Nanobody variants against an Azospirillum antitoxin

The target is the antitoxin Xre/MbcA/ParS-like toxin-binding domain-containing protein from Azospirillum.

Target sequence: MGDEMTPDEFLPPDARARFDRIRATAREVFGDDYKARYFLVRPHPQLESRRPMALLLTEGDEGVRRVQDILRSHRTAAKG

Starting nanobody, numbered sequentially along the chain: EVQLLESGGGEVQPGGSLRLSCAASGFTFSDAVMSWYRQAPGKQREWVSIIVSDGSTGYAESVKGRFTISRDNAKNTLYLQMSSLRAEDTAVYYCARPDLERWTFSGSPARVYWGQGTLVTVKP

This is the structural model for those sequences.
């Protein structure tokens, strides 16, 4: 029925690498892989209520930069 | 059963326009990420455009400004409006439903459903 495919076969070009980079940074920032993945799929106020995953799919490297900036602000705020 | 049925392909002169349609069934269309891909003879299938359930869109650089993806959730139909067509746009165009949200959340390989394709020929 449906085909099982690798991400590189069905994602926009370089989207896999963008997701991997951001997921790793988010895991580092939040300390939890579930929270990192949740961040990717939920609307964010600093992204005009768009989901980080949507930017990574639709804006390429610019999407990565925007999402990374948000994560950097969380890292600075979260440092105890 | 997920079904995707493309239509609207045909022959067109350079600079011309076509509108592709994809009738979808077997899933909740309004929740889905939907994509268009194309495959030219002898080449790998390449991504063309994506529309996320929140309405966000993305385009391959080669089609940006010339193609517009849209959806009509009431009719369960995905569209690709193609304009300023060029010979290099000649390809079979595929409607696709990748479960990108599940892949993003779980990390598991995504299941992707494909249509049969519709041929677009832009004369040289």

All structures and binding effects described here are computed predictions, not laboratory measurements.

1. The first variant changes W to V at position 103 and T to E at position 104, both in the binder's CDR3. The predicted effect is negative. In the starting design, W103 rests against target P7, L11, R16 and F19, and T104 against target F19, L40, V41 and M53. The variant cannot be placed reliably on the target. Losing a large ring or bringing a charge to this mostly nonpolar surface could each be responsible. The starting design remains the current lead.

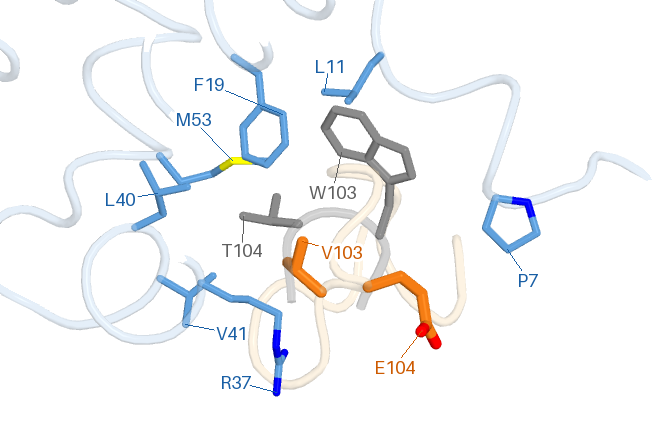
W to V at position 103 and T to E at position 104, with old side chains in gray, new ones in orange and target residues, including L11, F19 and V41, in blue. Each close-up shows one of several predicted models, with close polar atoms joined by dashes; a bond that most other predictions lack is treated as absent in the text.

2. Changing S to R at position 56, in CDR2, has a negative predicted effect. The serine hydrogen-bonds to target R50, whereas the arginine variant has no dependable binding geometry. A long, positive side chain probably sits poorly near target R50 and R51.

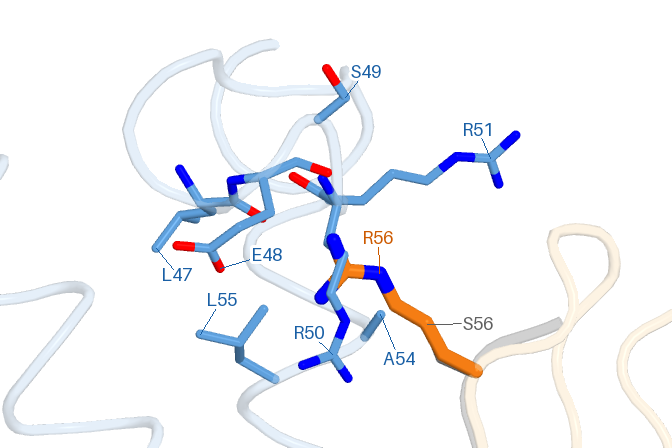
S to R at position 56, with the variant overlaid on the earlier pose near target R50, R51 and A54.

3. For L to I at position 100, in CDR3, the predicted effect is strongly positive. Leucine touches target F10, L11 and L57; isoleucine keeps these neighbors and also reaches M53. The two side chains are equal in size and both hydrophobic, so the gain likely comes from a shape that fits this patch better. This variant becomes the current lead.

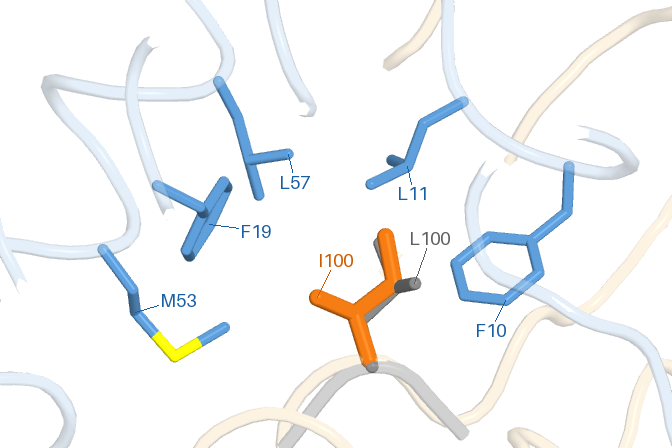
L to I at position 100, among target F10, L11, M53 and L57.

4. This variant combines F to N at position 105 with R to D at position 111, both in CDR3, and its predicted effect is strongly negative. Binder F105 lies against target Y34, R37, Y38 and V41. Asparagine retains only R37 of these, while adding a backbone hydrogen bond with target R23. At position 111, an arginine touching target E4 gives way to a negative charge beside that glutamate. Lost packing and repulsion may both contribute.

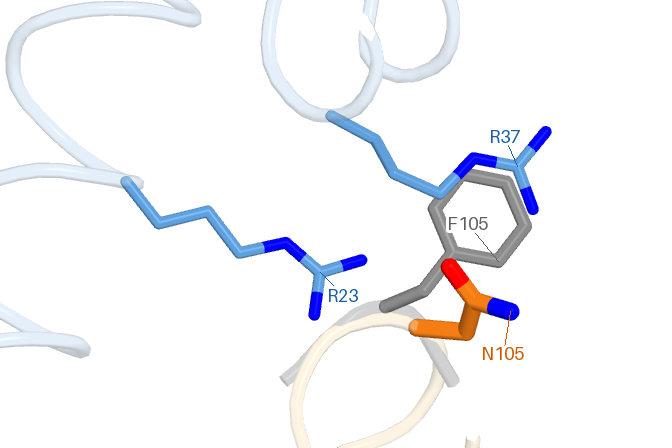
F to N at position 105, with the old binder overlaid on the new pose near target R23 and R37.

5. With V to T at position 52 and R to L at position 102, the predicted effect is neutral. In CDR2, threonine meets target A54 just as the similarly shaped valine does. At CDR3 position 102, neither side chain holds a consistent contact in this comparison. The edits are not carried forward.

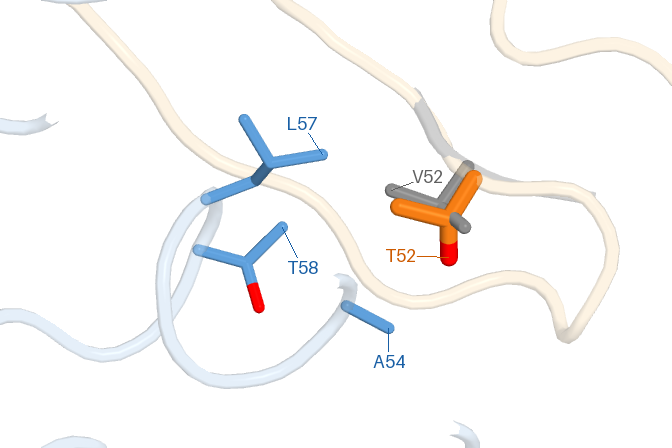
V to T at position 52, beside target A54, L57 and T58.

6. The edit I to N at position 100 has a strongly negative predicted effect. Isoleucine sits among target F10, L11, M53 and L57, but asparagine finds no lasting partner. The binder shifts, and its E101 loses a salt bridge to target R51 while its W103 leaves target P7. New contacts elsewhere, such as binder Y37 with target M5, do not compensate. A polar amide appears ill suited to this hydrophobic patch.

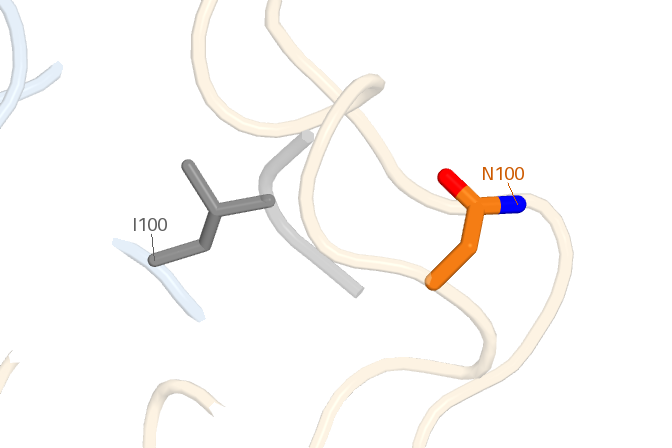
I to N at position 100, with the old binder overlaid on the new pose and no target residue near enough to draw.

7. Next come S to G at position 56 and I to T at position 100. Together, their predicted effect is strongly negative. In the current lead, S56 hydrogen-bonds to target R50 and touches T58, while binder I100 occupies the hydrophobic patch. No trustworthy pose emerges for the variant. Glycine removes a hydroxyl and threonine brings one to a nonpolar site, so either edit could be at fault.

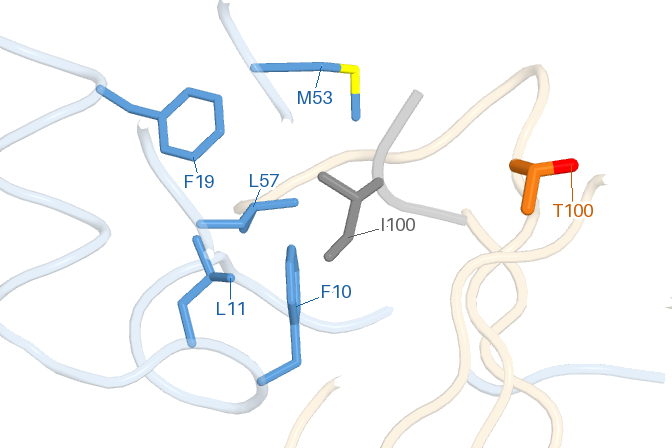
I to T at position 100, with the variant overlaid on the earlier pose near target F10, L11, M53 and L57.

8. Pairing T to V at position 104 with R to T at position 111 gives a positive predicted effect. Valine stays against target F19, L40 and V41, though threonine's contact with M53 and backbone hydrogen bond with R37 disappear. Binder position 111 trades target E4 for G2. Replacing a hydroxyl with a methyl plausibly suits the nonpolar surroundings of position 104, but neither edit is tested alone. Both enter the current lead.

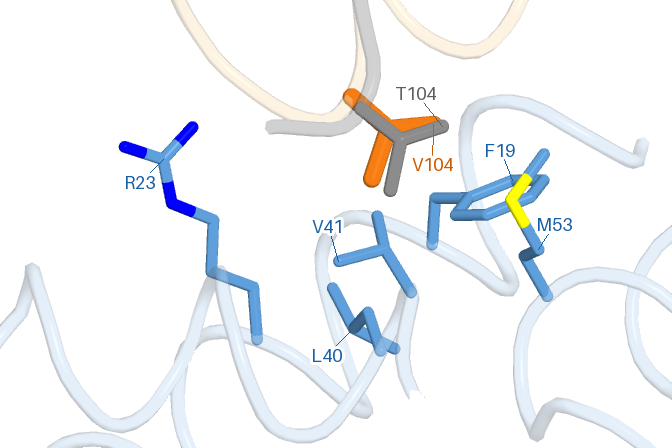
T to V at position 104, near target F19, L40, V41 and M53.

9. The predicted effect of F to W at position 105 is neutral. Both rings touch target R37, Y38 and V41, and tryptophan extends to Y34. The backbone hydrogen bond with target R37 passes from binder position 105 to 104. The larger ring seems to be tolerated without adding much, and phenylalanine stays.

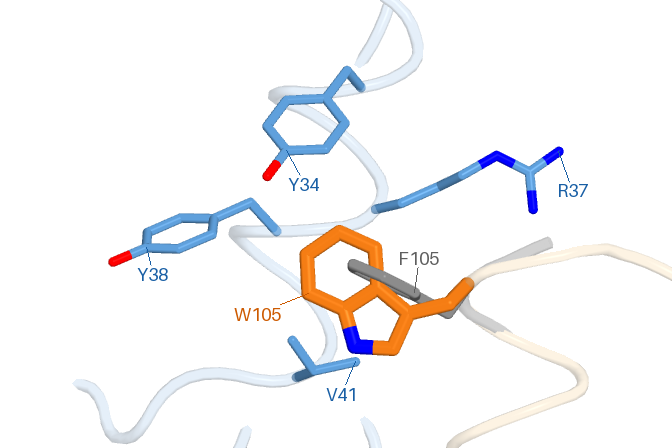
F to W at position 105, beside target Y34, R37, Y38 and V41.

10. Changing V to I at position 112, in CDR3, has a negative predicted effect. Either residue pairs its backbone with target D3 and touches M5 and F10, so the local contacts do not explain the result. Farther away, binder S56 loses a hydrogen bond to target T58, and binder W103 loses contact with target R16. The extra bulk may subtly alter how the binder sits.

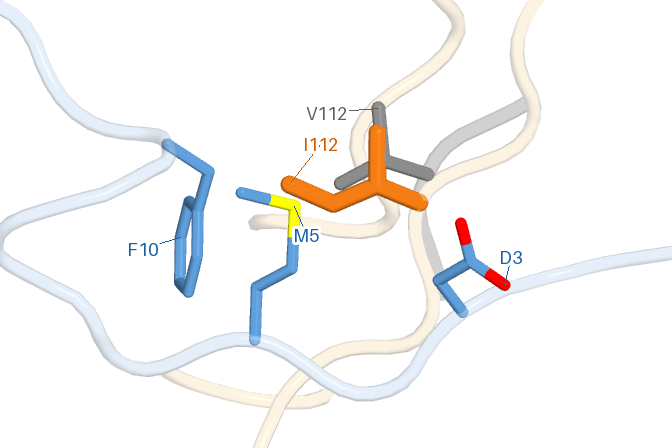
V to I at position 112, near target D3, M5 and F10.

11. For W to K at position 103 together with Y to F at position 113, the predicted effect is strongly negative. Tryptophan spans target P7, F10, L11, R16 and F19; lysine gives up that packing and places a positive charge near R16. Binder Y113 touches target M1 and G2, while phenylalanine there makes no stable contact. The backbone hydrogen bond between binder A110 and target M5 also goes. The lysine is a likely cause, although the edits are not separated.

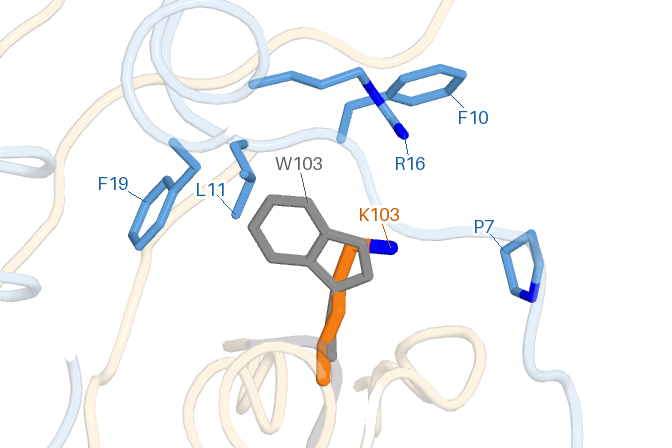
W to K at position 103, among target P7, F10, L11, R16 and F19.

12. This variant changes V to E at position 104. Its predicted effect is negative. Glutamate keeps valine's contacts with target F19, L40 and V41, and even adds a salt bridge to R23 and a backbone hydrogen bond with R37. Meanwhile, CDR2 loses some contact with target R50 and T58. The cost of holding a charge among nonpolar residues probably outweighs the new bonds.

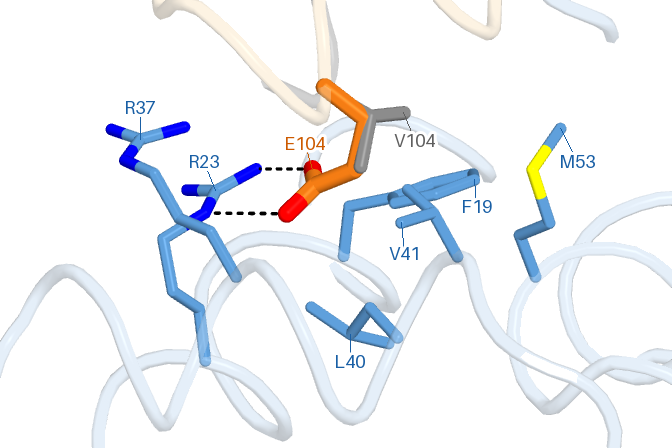
V to E at position 104, near target F19, R23, L40 and V41.

13. Two CDR2 edits, S to W at position 56 and T to N at position 57, have a strongly negative predicted effect. Serine hydrogen-bonds to target R50 and T58, whereas tryptophan merely leans on R50. Binder D54 also loses its salt bridge to that arginine. Position 57 only grazes target T58 in either form, which suggests, without proving, that bulk at position 56 is the trouble.

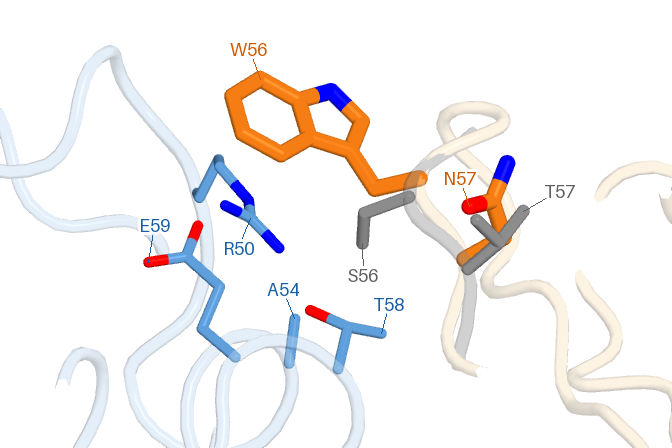
S to W at position 56 and T to N at position 57, beside target R50, A54, T58 and E59.

14. With V to I at position 104 and F to L at position 105, the predicted effect is positive. Isoleucine keeps target F19, L40 and V41, reaches M53, and takes over the backbone hydrogen bond with R37 from position 105. Leucine covers target R37, Y38 and V41, as phenylalanine does. The pair may fill this surface more snugly, though the credit cannot be divided. The variant becomes the current lead.

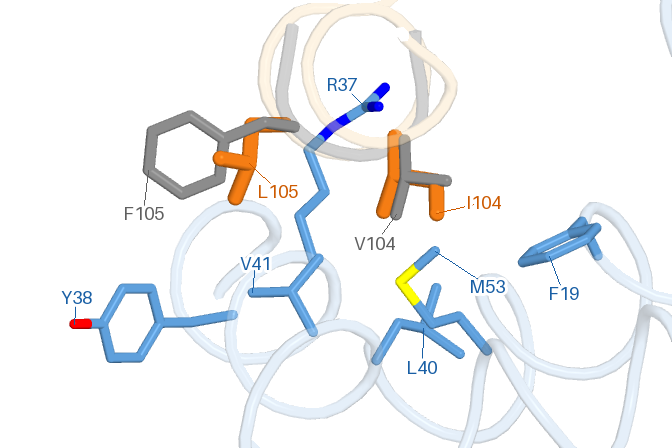
V to I at position 104 and F to L at position 105, among target F19, R37, Y38, V41 and M53.

15. The edit P to G at position 109, in CDR3, is neutral in its predicted effect. Proline only brushes target E4 and M5, and glycine is similarly peripheral, also skimming P7. The loop does not seem to depend on proline's rigidity here. The current lead is unchanged.

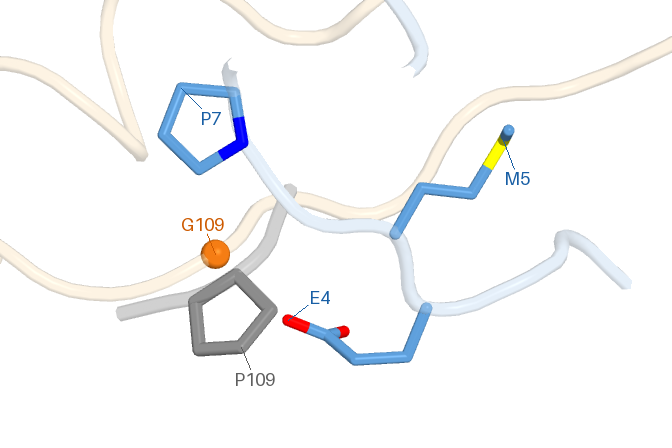
P to G at position 109, near target E4, M5 and P7.

16. Combining I to V at position 100 with S to Y at position 106 has no appreciable predicted effect. Valine holds on to target L11 and M53 but no longer reaches F10 or L57. Position 106 stays at the fringe of target R37 either way. A smaller branched hydrophobic residue appears acceptable at position 100, at least in this pairing. Neither edit is kept.

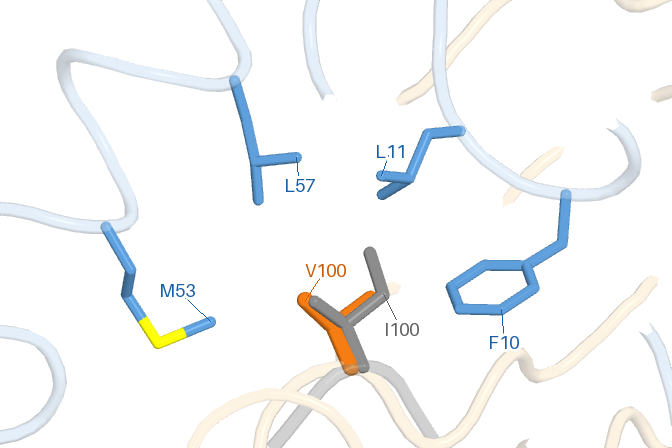
I to V at position 100, among target F10, L11, M53 and L57.

17. For E to P at position 101, in CDR3, the predicted effect is neutral. Glutamate forms a salt bridge with target R51 and touches M53, while proline keeps only the M53 contact. The salt bridge therefore seems to add little overall, or proline offsets its loss. Glutamate stays in the current lead.

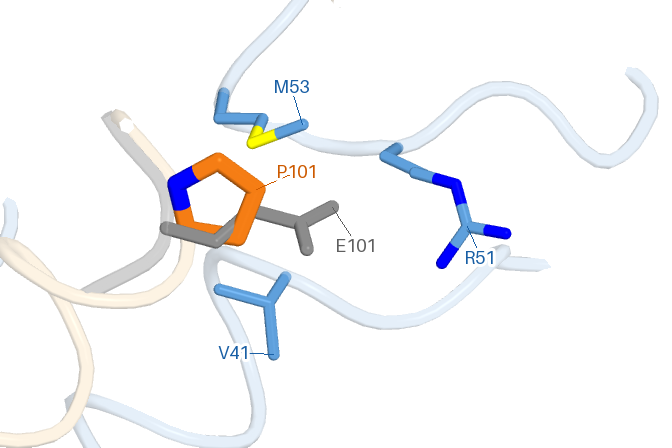
E to P at position 101, beside target V41, R51 and M53.

The best design overall is variant 14. Relative to the start, it carries L to I at position 100, T to I at position 104, F to L at position 105 and R to T at position 111, and their combined predicted effect is strongly positive.

Final sequence: EVQLLESGGGEVQPGGSLRLSCAASGFTFSDAVMSWYRQAPGKQREWVSIIVSDGSTGYAESVKGRFTISRDNAKNTLYLQMSSLRAEDTAVYYCARPDIERWILSGSPATVYWGQGTLVTVKP

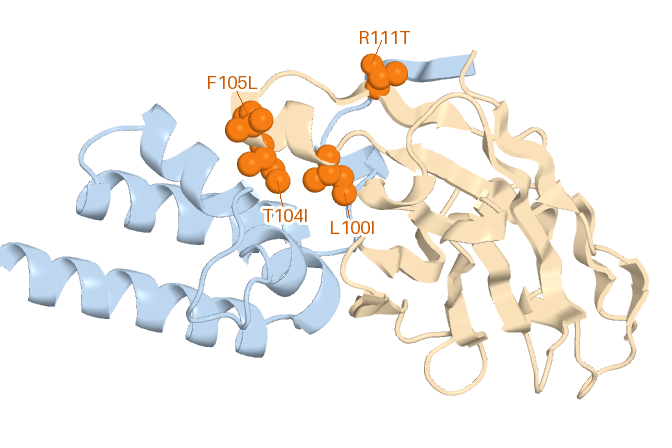
The final complex, with the target in pale blue, the binder in pale orange and side chains that differ from the start as orange spheres.

Against this target, the predictions favor a hydrophobic CDR3 laid across target F10, L11, F19, L40, V41, M53 and L57. Binder position 100 does better with isoleucine than leucine, and valine appears tolerable. The favored design keeps a broad tryptophan at 103 and pairs isoleucine at 104 with leucine at 105, where aromatic rings also fit. Farther along, binder A110 and V112 pair their backbones with the target's N-terminal strand, with threonine between them, and valine is preferred to isoleucine at 112.

Around this core, the models favor a small hydrogen-bonding serine at binder position 56, which joins D54 in holding target R50. Binder framework residues Y37 and W47 cover target F10, P12 and P13, although no variant tests them. Binder positions 52, 101, 102, 106 and 109 tolerate the edits tried.

The predictions argue against polar residues at binder position 100, a negative charge at 104 even when it gains a salt bridge, and large side chains at 56. On the weaker evidence of paired edits, they also discourage replacing W103, putting a small polar residue at 105, or placing an acidic residue at 111 beside target E4.